# Residue replacements in a minibinder against bacterial VacJ

Target, VacJ: MKSIILFMHTINRSIAIIRPKQPFVDWANQLPDTEWKSSLDDFKTDCLAVLIPEYDTDEGAVGYINEIYEDIFIEKLFGWCTEEAWFPQDRTNEMFWEWFEVELHSIVMDSSAEPIVE

Starting binder: MREALNYLAKVLKKGDPESLEVARDFFKHVKLSEEDFQEHVELAKSGASVHEVQKRLEELFEENGVGKKPYVLKDYILKMKKLL

Predicted complex (target, then binder):
């Protein structure tokens, strides 16, 4: 009697998908020791998903992103290069929105009976 | 760096020769030993989850100061994404 419905439930989180835009790709392509120039399409698949608190308006969700944007920015930069001297040094909120698109989804379901672990 | 280590864990779990070749080259790129590489190959084969392998890789990278040295990971990330 353990149906998939018994394991499908919403959680008290929403989700933000962080999609790179051309400025991020341009930065990555300028990194030393690379074999070729990559296109935006190479970066747009399998993008980072960030669980965020539930939101009741898009403005509220954007407000939360604006509180944590530099952490997201660093996560993306550090994923591709471990030399912080090569990062954009003045990582403003405006630059974040120029370099990334954030796709917001309010409803997240967990289909697993296993607890989420760190 | 977490994204790179997640992909690295996945290619170690995938375990085919091409995936393991890319993973070995990544270890060499960041100056990690063949012994460490083989240890993590064995961990992946033992049934450890992607998450568990990733956590062990994070420990290894921290222990060796990989995040404190100037490495470019772009080509390896893109190669691993194509394999998966």
């Amino acid at each position: 009697m353990k149906s998939i419905i018994l394991f499908m439930h919403t959680i008290n989180r929403s989700i933000a998908i962080i999609r790179p835009k051309q400025p991020f790709v341009d930065w990555a392509n300028q990194l030393p020791d690379t074999e070729w120039k990559s296109s935006l399409d190479d970066f747009k698949t399998d993008c980072l998903a960030v669980l965020i608190p539930e939101y009741d308006t898009d403005e509220g969700a954007v407000g939360y992103i604006n509180e944590i944007y530099e952490d997201i920015f660093i996560e993306k930069l550090f994923g591709w290069c471990t030399e912080e001297a090569w990062f954009p040094q003045d990582r403003t909120n405006e630059m974040f929105w120029e370099w990334f698109e954030v796709e917001l989804h309010s409803i997240v379901m967990d289909s697993s009976a296993e607890p989420i672990v760190e | 760096m977490r994204e790179a280590l997640n992909y690295l864990a996945k290619v170690l779990k995938k375990g085919d020769p091409e995936s393991l070749e890319v993973a070995r080259d990544f270890f060499k790129h960041v100056k990690l030993s063949e012994e460490d590489f083989q240890e993590h190959v064995e961990l992946a084969k033992s049934g450890a989850s992607v998450h568990e392998v990733q956590k062990r890789l994070e420990e290894l990278f921290e222990e060796n100061g990989v995040g404190k040295k100037p490495y470019v990971l772009k080509d390896y990330i893109l190669k691993m994404k194509k394999l998966l």

All structures are computed, and every statement about binding is a prediction drawn from a modeled interface rather than a measurement.

## 1. Position 67

After G to F at position 67, in a binder loop, the modeled interface is plausibly as stable as before. Glycine only grazes target F78 and T82, whereas the new ring rests against F78. This hydrophobic contact brings no evident gain, and the starting design remains the incumbent.

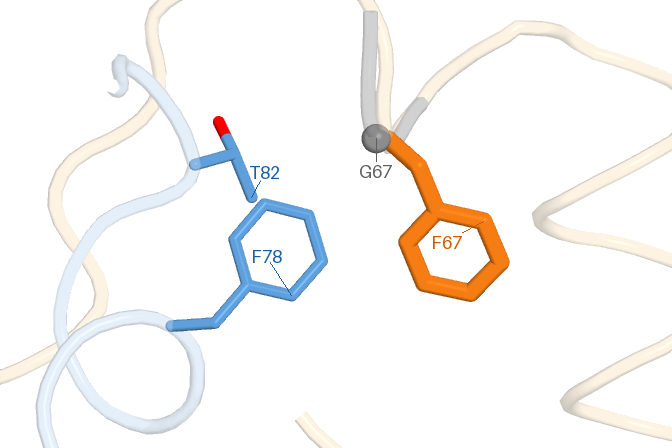
G to F at position 67 beside target F78 and T82, with the old side chain gray, the new one orange and target residues blue. Only one of the repeated predictions is pictured each time, with dashes for its possible hydrogen bonds; the text goes by what most predictions agree on, which may be fewer bonds.

## 2. Positions 2 and 81

With R to D at position 2 and K to R at position 81, predicted affinity holds. In the binder's first helix, D2 trades a salt bridge with target E75 for like-charge proximity. In its fifth, R81 shifts a hydrogen bond from the backbone of target D42 to that of F43 and meets W80, but nears the positive K76. Gains and losses may cancel, and the incumbent stays.

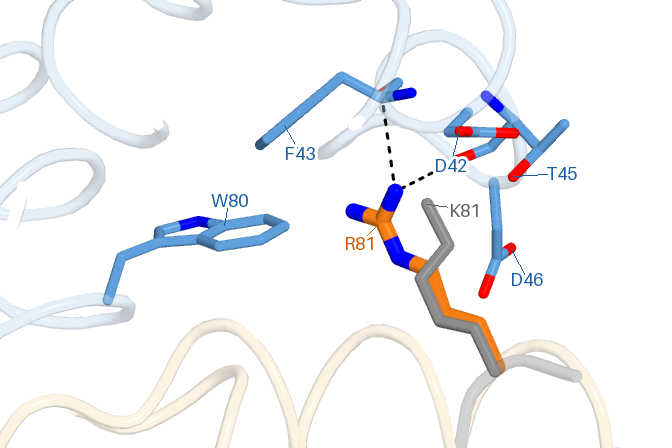
K to R at position 81, with target D42, F43, T45 and W80.

## 3. Positions 73 and 75

The mutant with L to Q at position 73 and D to E at position 75, both in the fifth helix, is predicted to bind more weakly than the incumbent. Q73 adds hydrogen bonds to the backbone of target F78 and G79. However, D75 lay along target T34, E35 and W36, bonding to the E35 backbone, while the longer glutamate scarcely reaches W36. That loss may outweigh the new bonds, and neither replacement is kept.

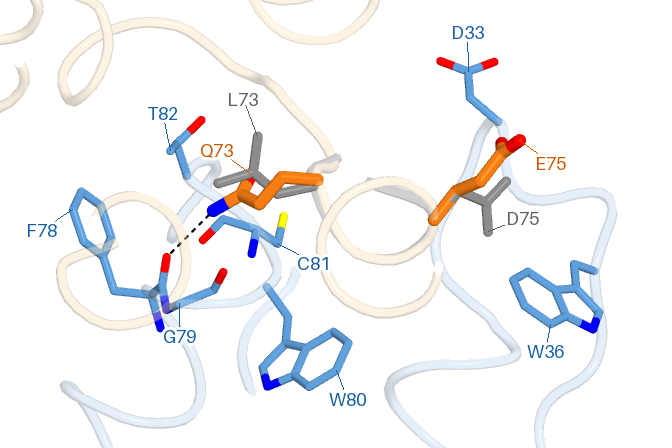
L to Q at position 73 and D to E at position 75, with target W36, F78, G79 and W80.

## 4. Positions 4 and 73

A to V at position 4 and L to I at position 73 leave a modeled interface that is plausibly less stable. V4 loses alanine's faint contact with target G79, while I73 retains W80 and adds G79. These small differences explain little, though both new side chains branch at the beta carbon, which helices tend to disfavor. The incumbent stands.

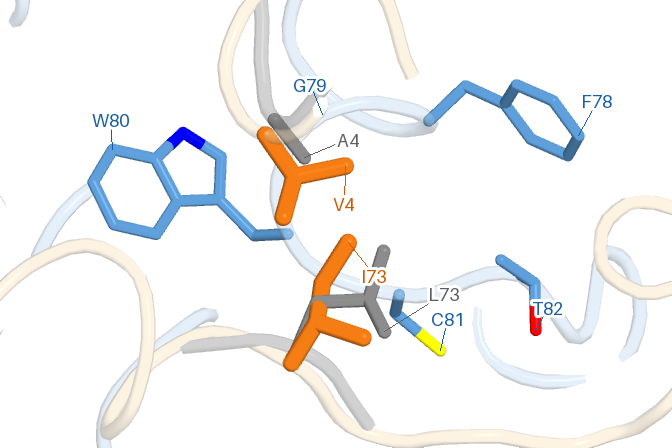
L to I at position 73 and A to V at position 4, with target G79 and W80.

## 5. Positions 74 and 77

As a result of K to H at position 74 and I to M at position 77, predicted affinity increases. Like lysine, H74 contacts target A28 and W80 and hydrogen-bonds to S38. It gives up a bond to the W36 backbone, but packs against T34 and W36 and bonds to N29. A polar ring plausibly suits this mixed aromatic and polar site. M77 touches target W80 as isoleucine did, and the credit cannot be divided. This mutant becomes the incumbent.

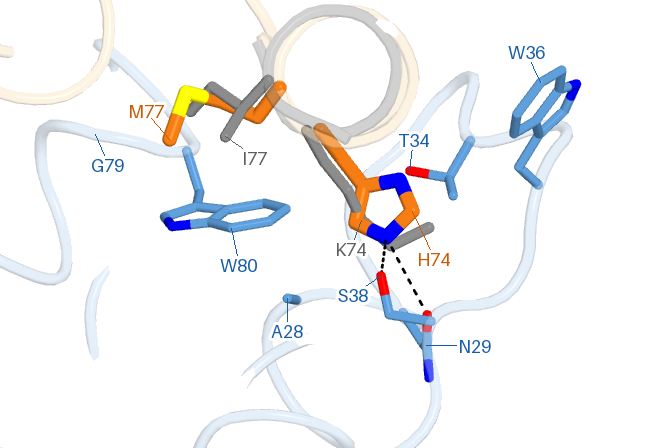
K to H at position 74 and I to M at position 77, with target N29, W36, S38 and W80.

## 6. Positions 70 and 79

Built from the new incumbent, the mutant with P to N at position 70 and K to T at position 79 is a far weaker predicted binder. N70 still contacts target E83, but may leave the loop before the fifth helix less rigid. The short T79 nearly loses lysine's contact with target W36, and binder K82 loses a salt bridge to target D42. The mutant is discarded.

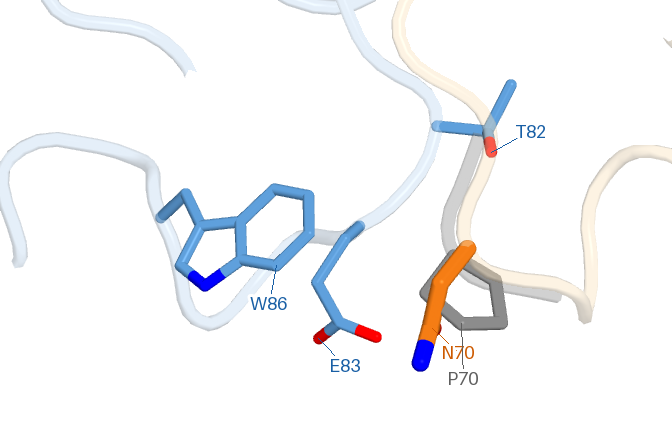
P to N at position 70, with target T82, E83 and W86.

## 7. Position 73

The modeled interface after L to F at position 73 is plausibly more stable. Both residues pack against target W80 and T82 and share a backbone hydrogen bond with W80. Since the partners are unchanged, the gain may come from a closer fit of the flat ring against the tryptophan. Binder P70 also gains contact with target W86. F73 is carried forward.

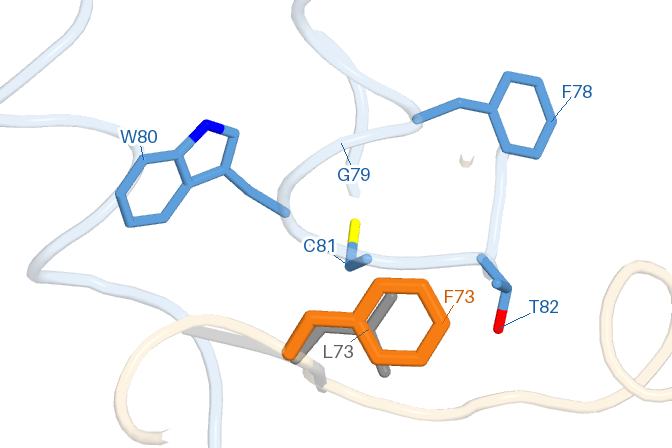
L to F at position 73, with target W80 and T82.

## 8. Positions 79 and 81

With K to H at position 79 and K to M at position 81, computed affinity rises. H79 preserves the contact with target W36. M81 exchanges a hydrogen bond to the backbone of target T45 for packing against D42, F43 and W80. A flexible, nonpolar chain plausibly suits those two aromatic rings, although neither replacement is tested alone. Both join the incumbent.

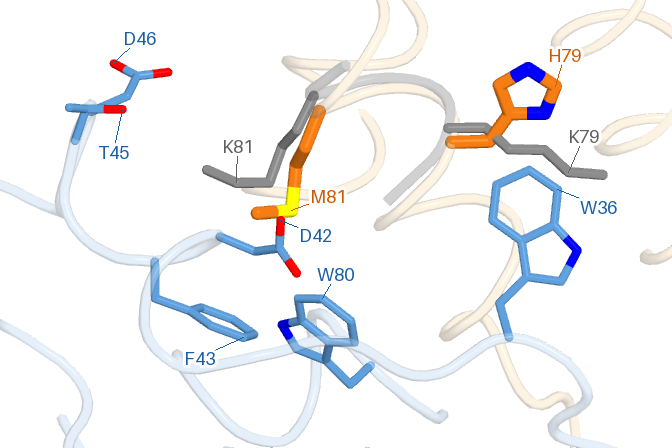
K to M at position 81 and K to H at position 79, with target W36, D42, F43 and W80.

## 9. Position 51

The mutant with H to T at position 51, in the fourth helix, is predicted to be neither stronger nor weaker. Histidine touches the target's terminal E118 and bonds to its backbone, while threonine makes no lasting contact. This attachment appears to contribute little, and the incumbent is retained.

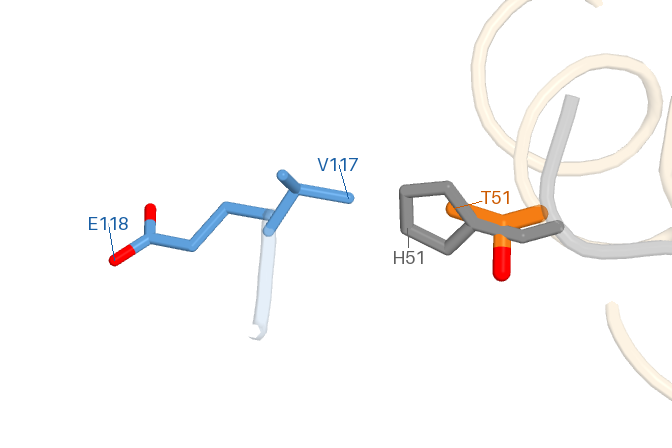
H to T at position 51, with target V117 and E118.

## 10. Positions 3 and 72

After E to R at position 3 and V to Y at position 72, the modeled interface is plausibly less stable. R3 replaces a salt bridge to target K76 with one to D46. V72, in the loop, sits against target L31, P32 and W86, whereas tyrosine keeps only P32 and moves toward C81 and E83. It may be too large for that hydrophobic niche. Neither replacement is adopted.

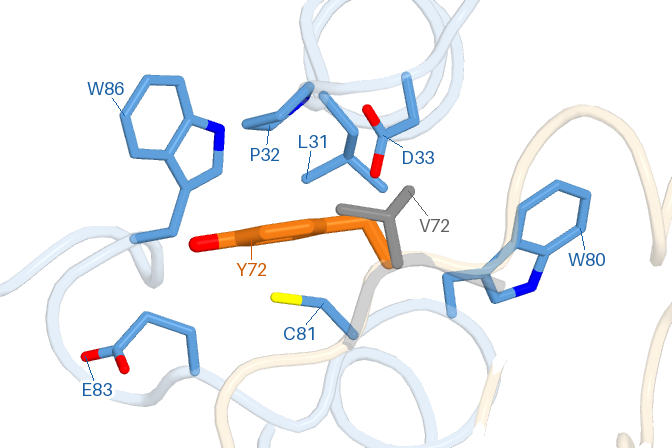
V to Y at position 72, with target L31, P32, E83 and W86.

## 11. Positions 73 and 74

As a result of F to L at position 73 and H to K at position 74, predicted affinity falls sharply. Both restore starting residues. L73 loses contact with target T82, and K74 lacks histidine's hydrogen bonds to target N29 and S38 and its packing against W36. Regained backbone bonds do not appear to compensate, supporting the two rings as a pair. The incumbent keeps both.

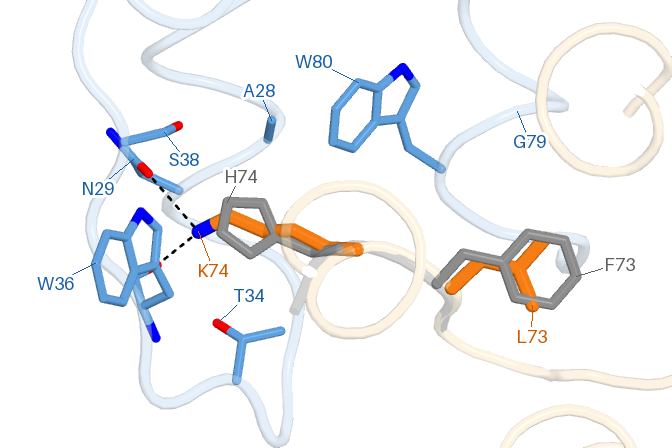
H to K at position 74 and F to L at position 73, with target N29, W36, S38 and W80.

## 12. Positions 51 and 81

The mutant with H to R at position 51 and M to Y at position 81 is a much weaker predicted binder than the incumbent. R51 keeps the bond to the backbone of target E118. Y81 hydrogen-bonds to target T45 but abandons F43 and W80. Because position 51 tolerates threonine, the lost aromatic contacts are the likelier cause. The mutant is set aside.

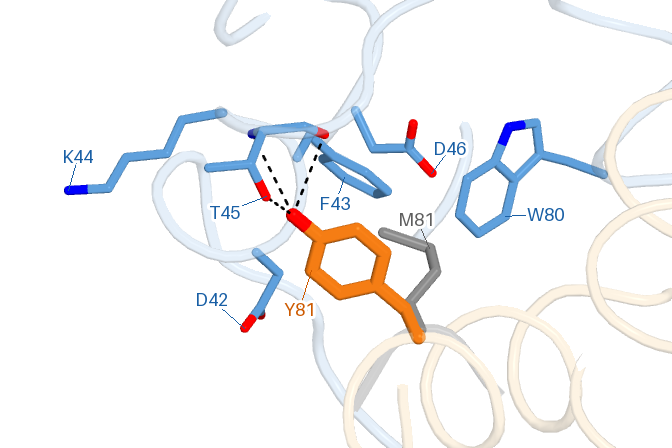
M to Y at position 81, with target D42, F43, T45 and W80.

## 13. Positions 72 and 81

V to Y at position 72 and M to L at position 81 give a modeled interface that is plausibly less stable. Tyrosine retains target W86 this time but again loses L31. The shorter L81 reaches target W80 but not D42 or F43. Either loss could matter, and the binder's first helix also sheds contacts. The incumbent is unchanged.

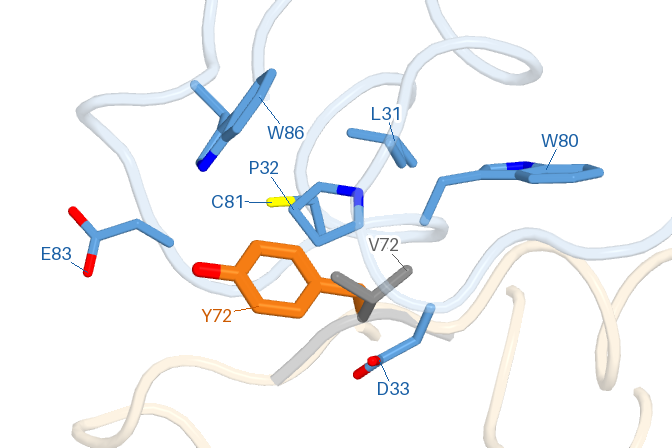
V to Y at position 72, with target L31, P32, D33 and W86.

## 14. Position 73

With F to P at position 73, predicted affinity drops steeply. Proline still touches target W80 but loses T82 and the backbone hydrogen bond to W80. Its nitrogen has no hydrogen to donate, which probably explains the broken bond, and the aromatic surface is gone too. F73 stays.

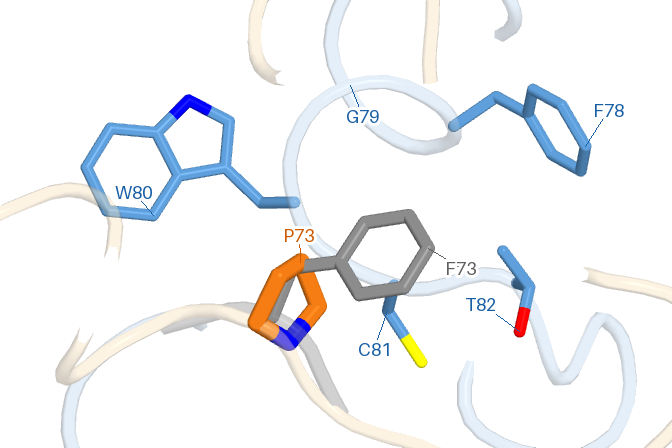
F to P at position 73, with target W80 and T82.

## 15. Positions 73 and 75

The mutant with F to W at position 73 and D to Y at position 75 is predicted to bind far more weakly. W73 keeps phenylalanine's contacts and adds a bond to the backbone of target G79. Y75 touches only target W36, forfeiting aspartate's bonds to the E35 and W36 backbone. Binder P70 and V72 both leave target W86, perhaps displaced by the added bulk. The incumbent remains.

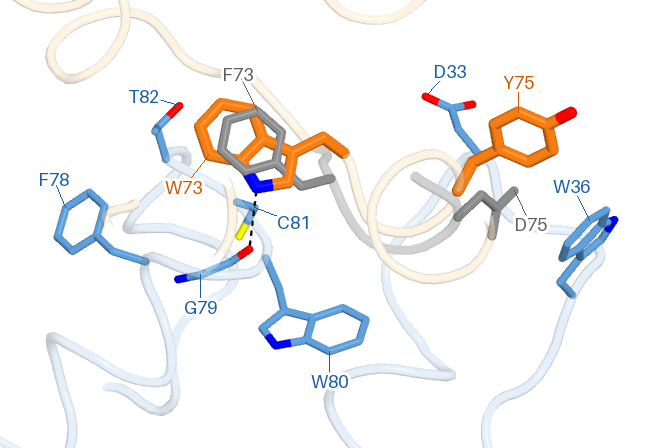
F to W at position 73 and D to Y at position 75, with target W36, G79, W80 and T82.

## 16. Positions 72 and 73

After V to K at position 72 and F to M at position 73, the modeled interface is plausibly much less stable. K72 forms a salt bridge with target D33 but loses L31. M73 keeps target W80 and T82 and adds G79 and C81, yet offers no ring. The extra contacts may not make up for poorer hydrophobic fit, and the mutant is dropped.

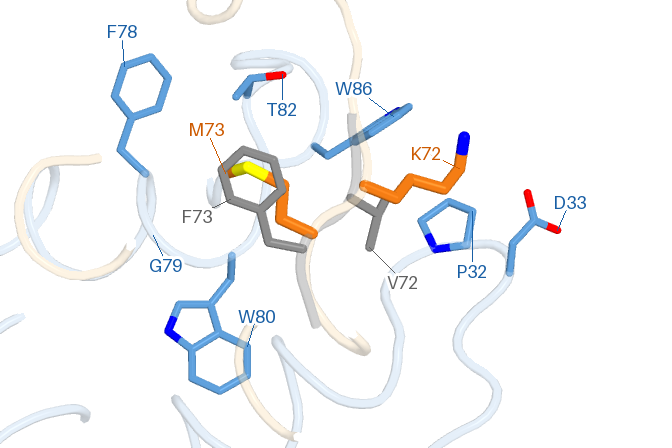
F to M at position 73 and V to K at position 72, with target P32, D33, W80 and W86.

## 17. Positions 1 and 70

As a result of M to R at position 1 and P to L at position 70, computed affinity decreases greatly. At the binder's N terminus, R1 preserves the backbone bond with target F78 and adds packing there. L70 keeps target E83 but loses W86 and, as with asparagine, may loosen the loop. Neither replacement is kept.

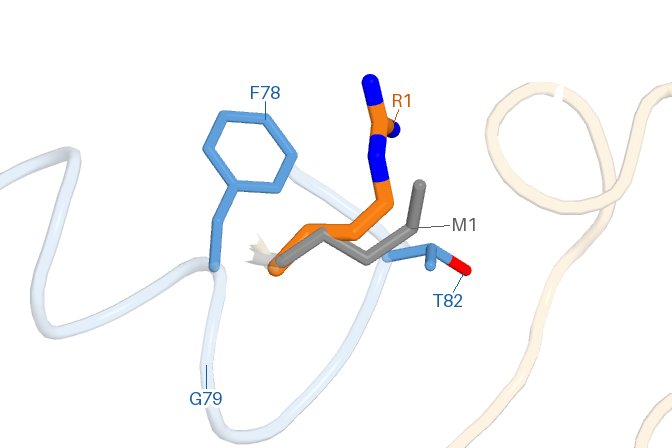
M to R at position 1, with target F78, G79 and T82.

## Best design and predicted preferences

The best design is mutant 8, which carries F73, H74, M77, H79 and M81. It is predicted to bind far better than the starting design, with a confidently modeled interface.

Final binder: MREALNYLAKVLKKGDPESLEVARDFFKHVKLSEEDFQEHVELAKSGASVHEVQKRLEELFEENGVGKKPYVFHDYMLHMMKLL

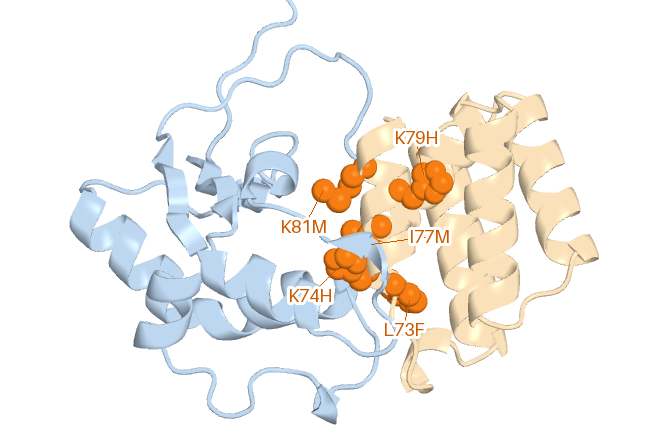
The final complex, with the target pale blue, the binder pale orange and side chains that differ from the start as orange spheres.

The predictions favor an interface carried by binder positions 70 to 81, centered on target W80 and flanked by W36 and W86. The clearest preference is phenylalanine at position 73, with its backbone bond to target W80. Evidence from paired replacements points to histidine at 74 for target N29 and S38, and to methionine at 81 for target F43 and W80. M77 and H79 accompany gains, but their own contributions are unresolved.

The models also favor keeping proline at 70, a compact hydrophobic valine at 72, and a short aspartate at 75 that bonds to the target backbone. Positions 51 and 67 show some tolerance. The predictions argue against proline at 73, larger side chains at 72 and 75, and giving up hydrophobic packing for an extra hydrogen bond or salt bridge.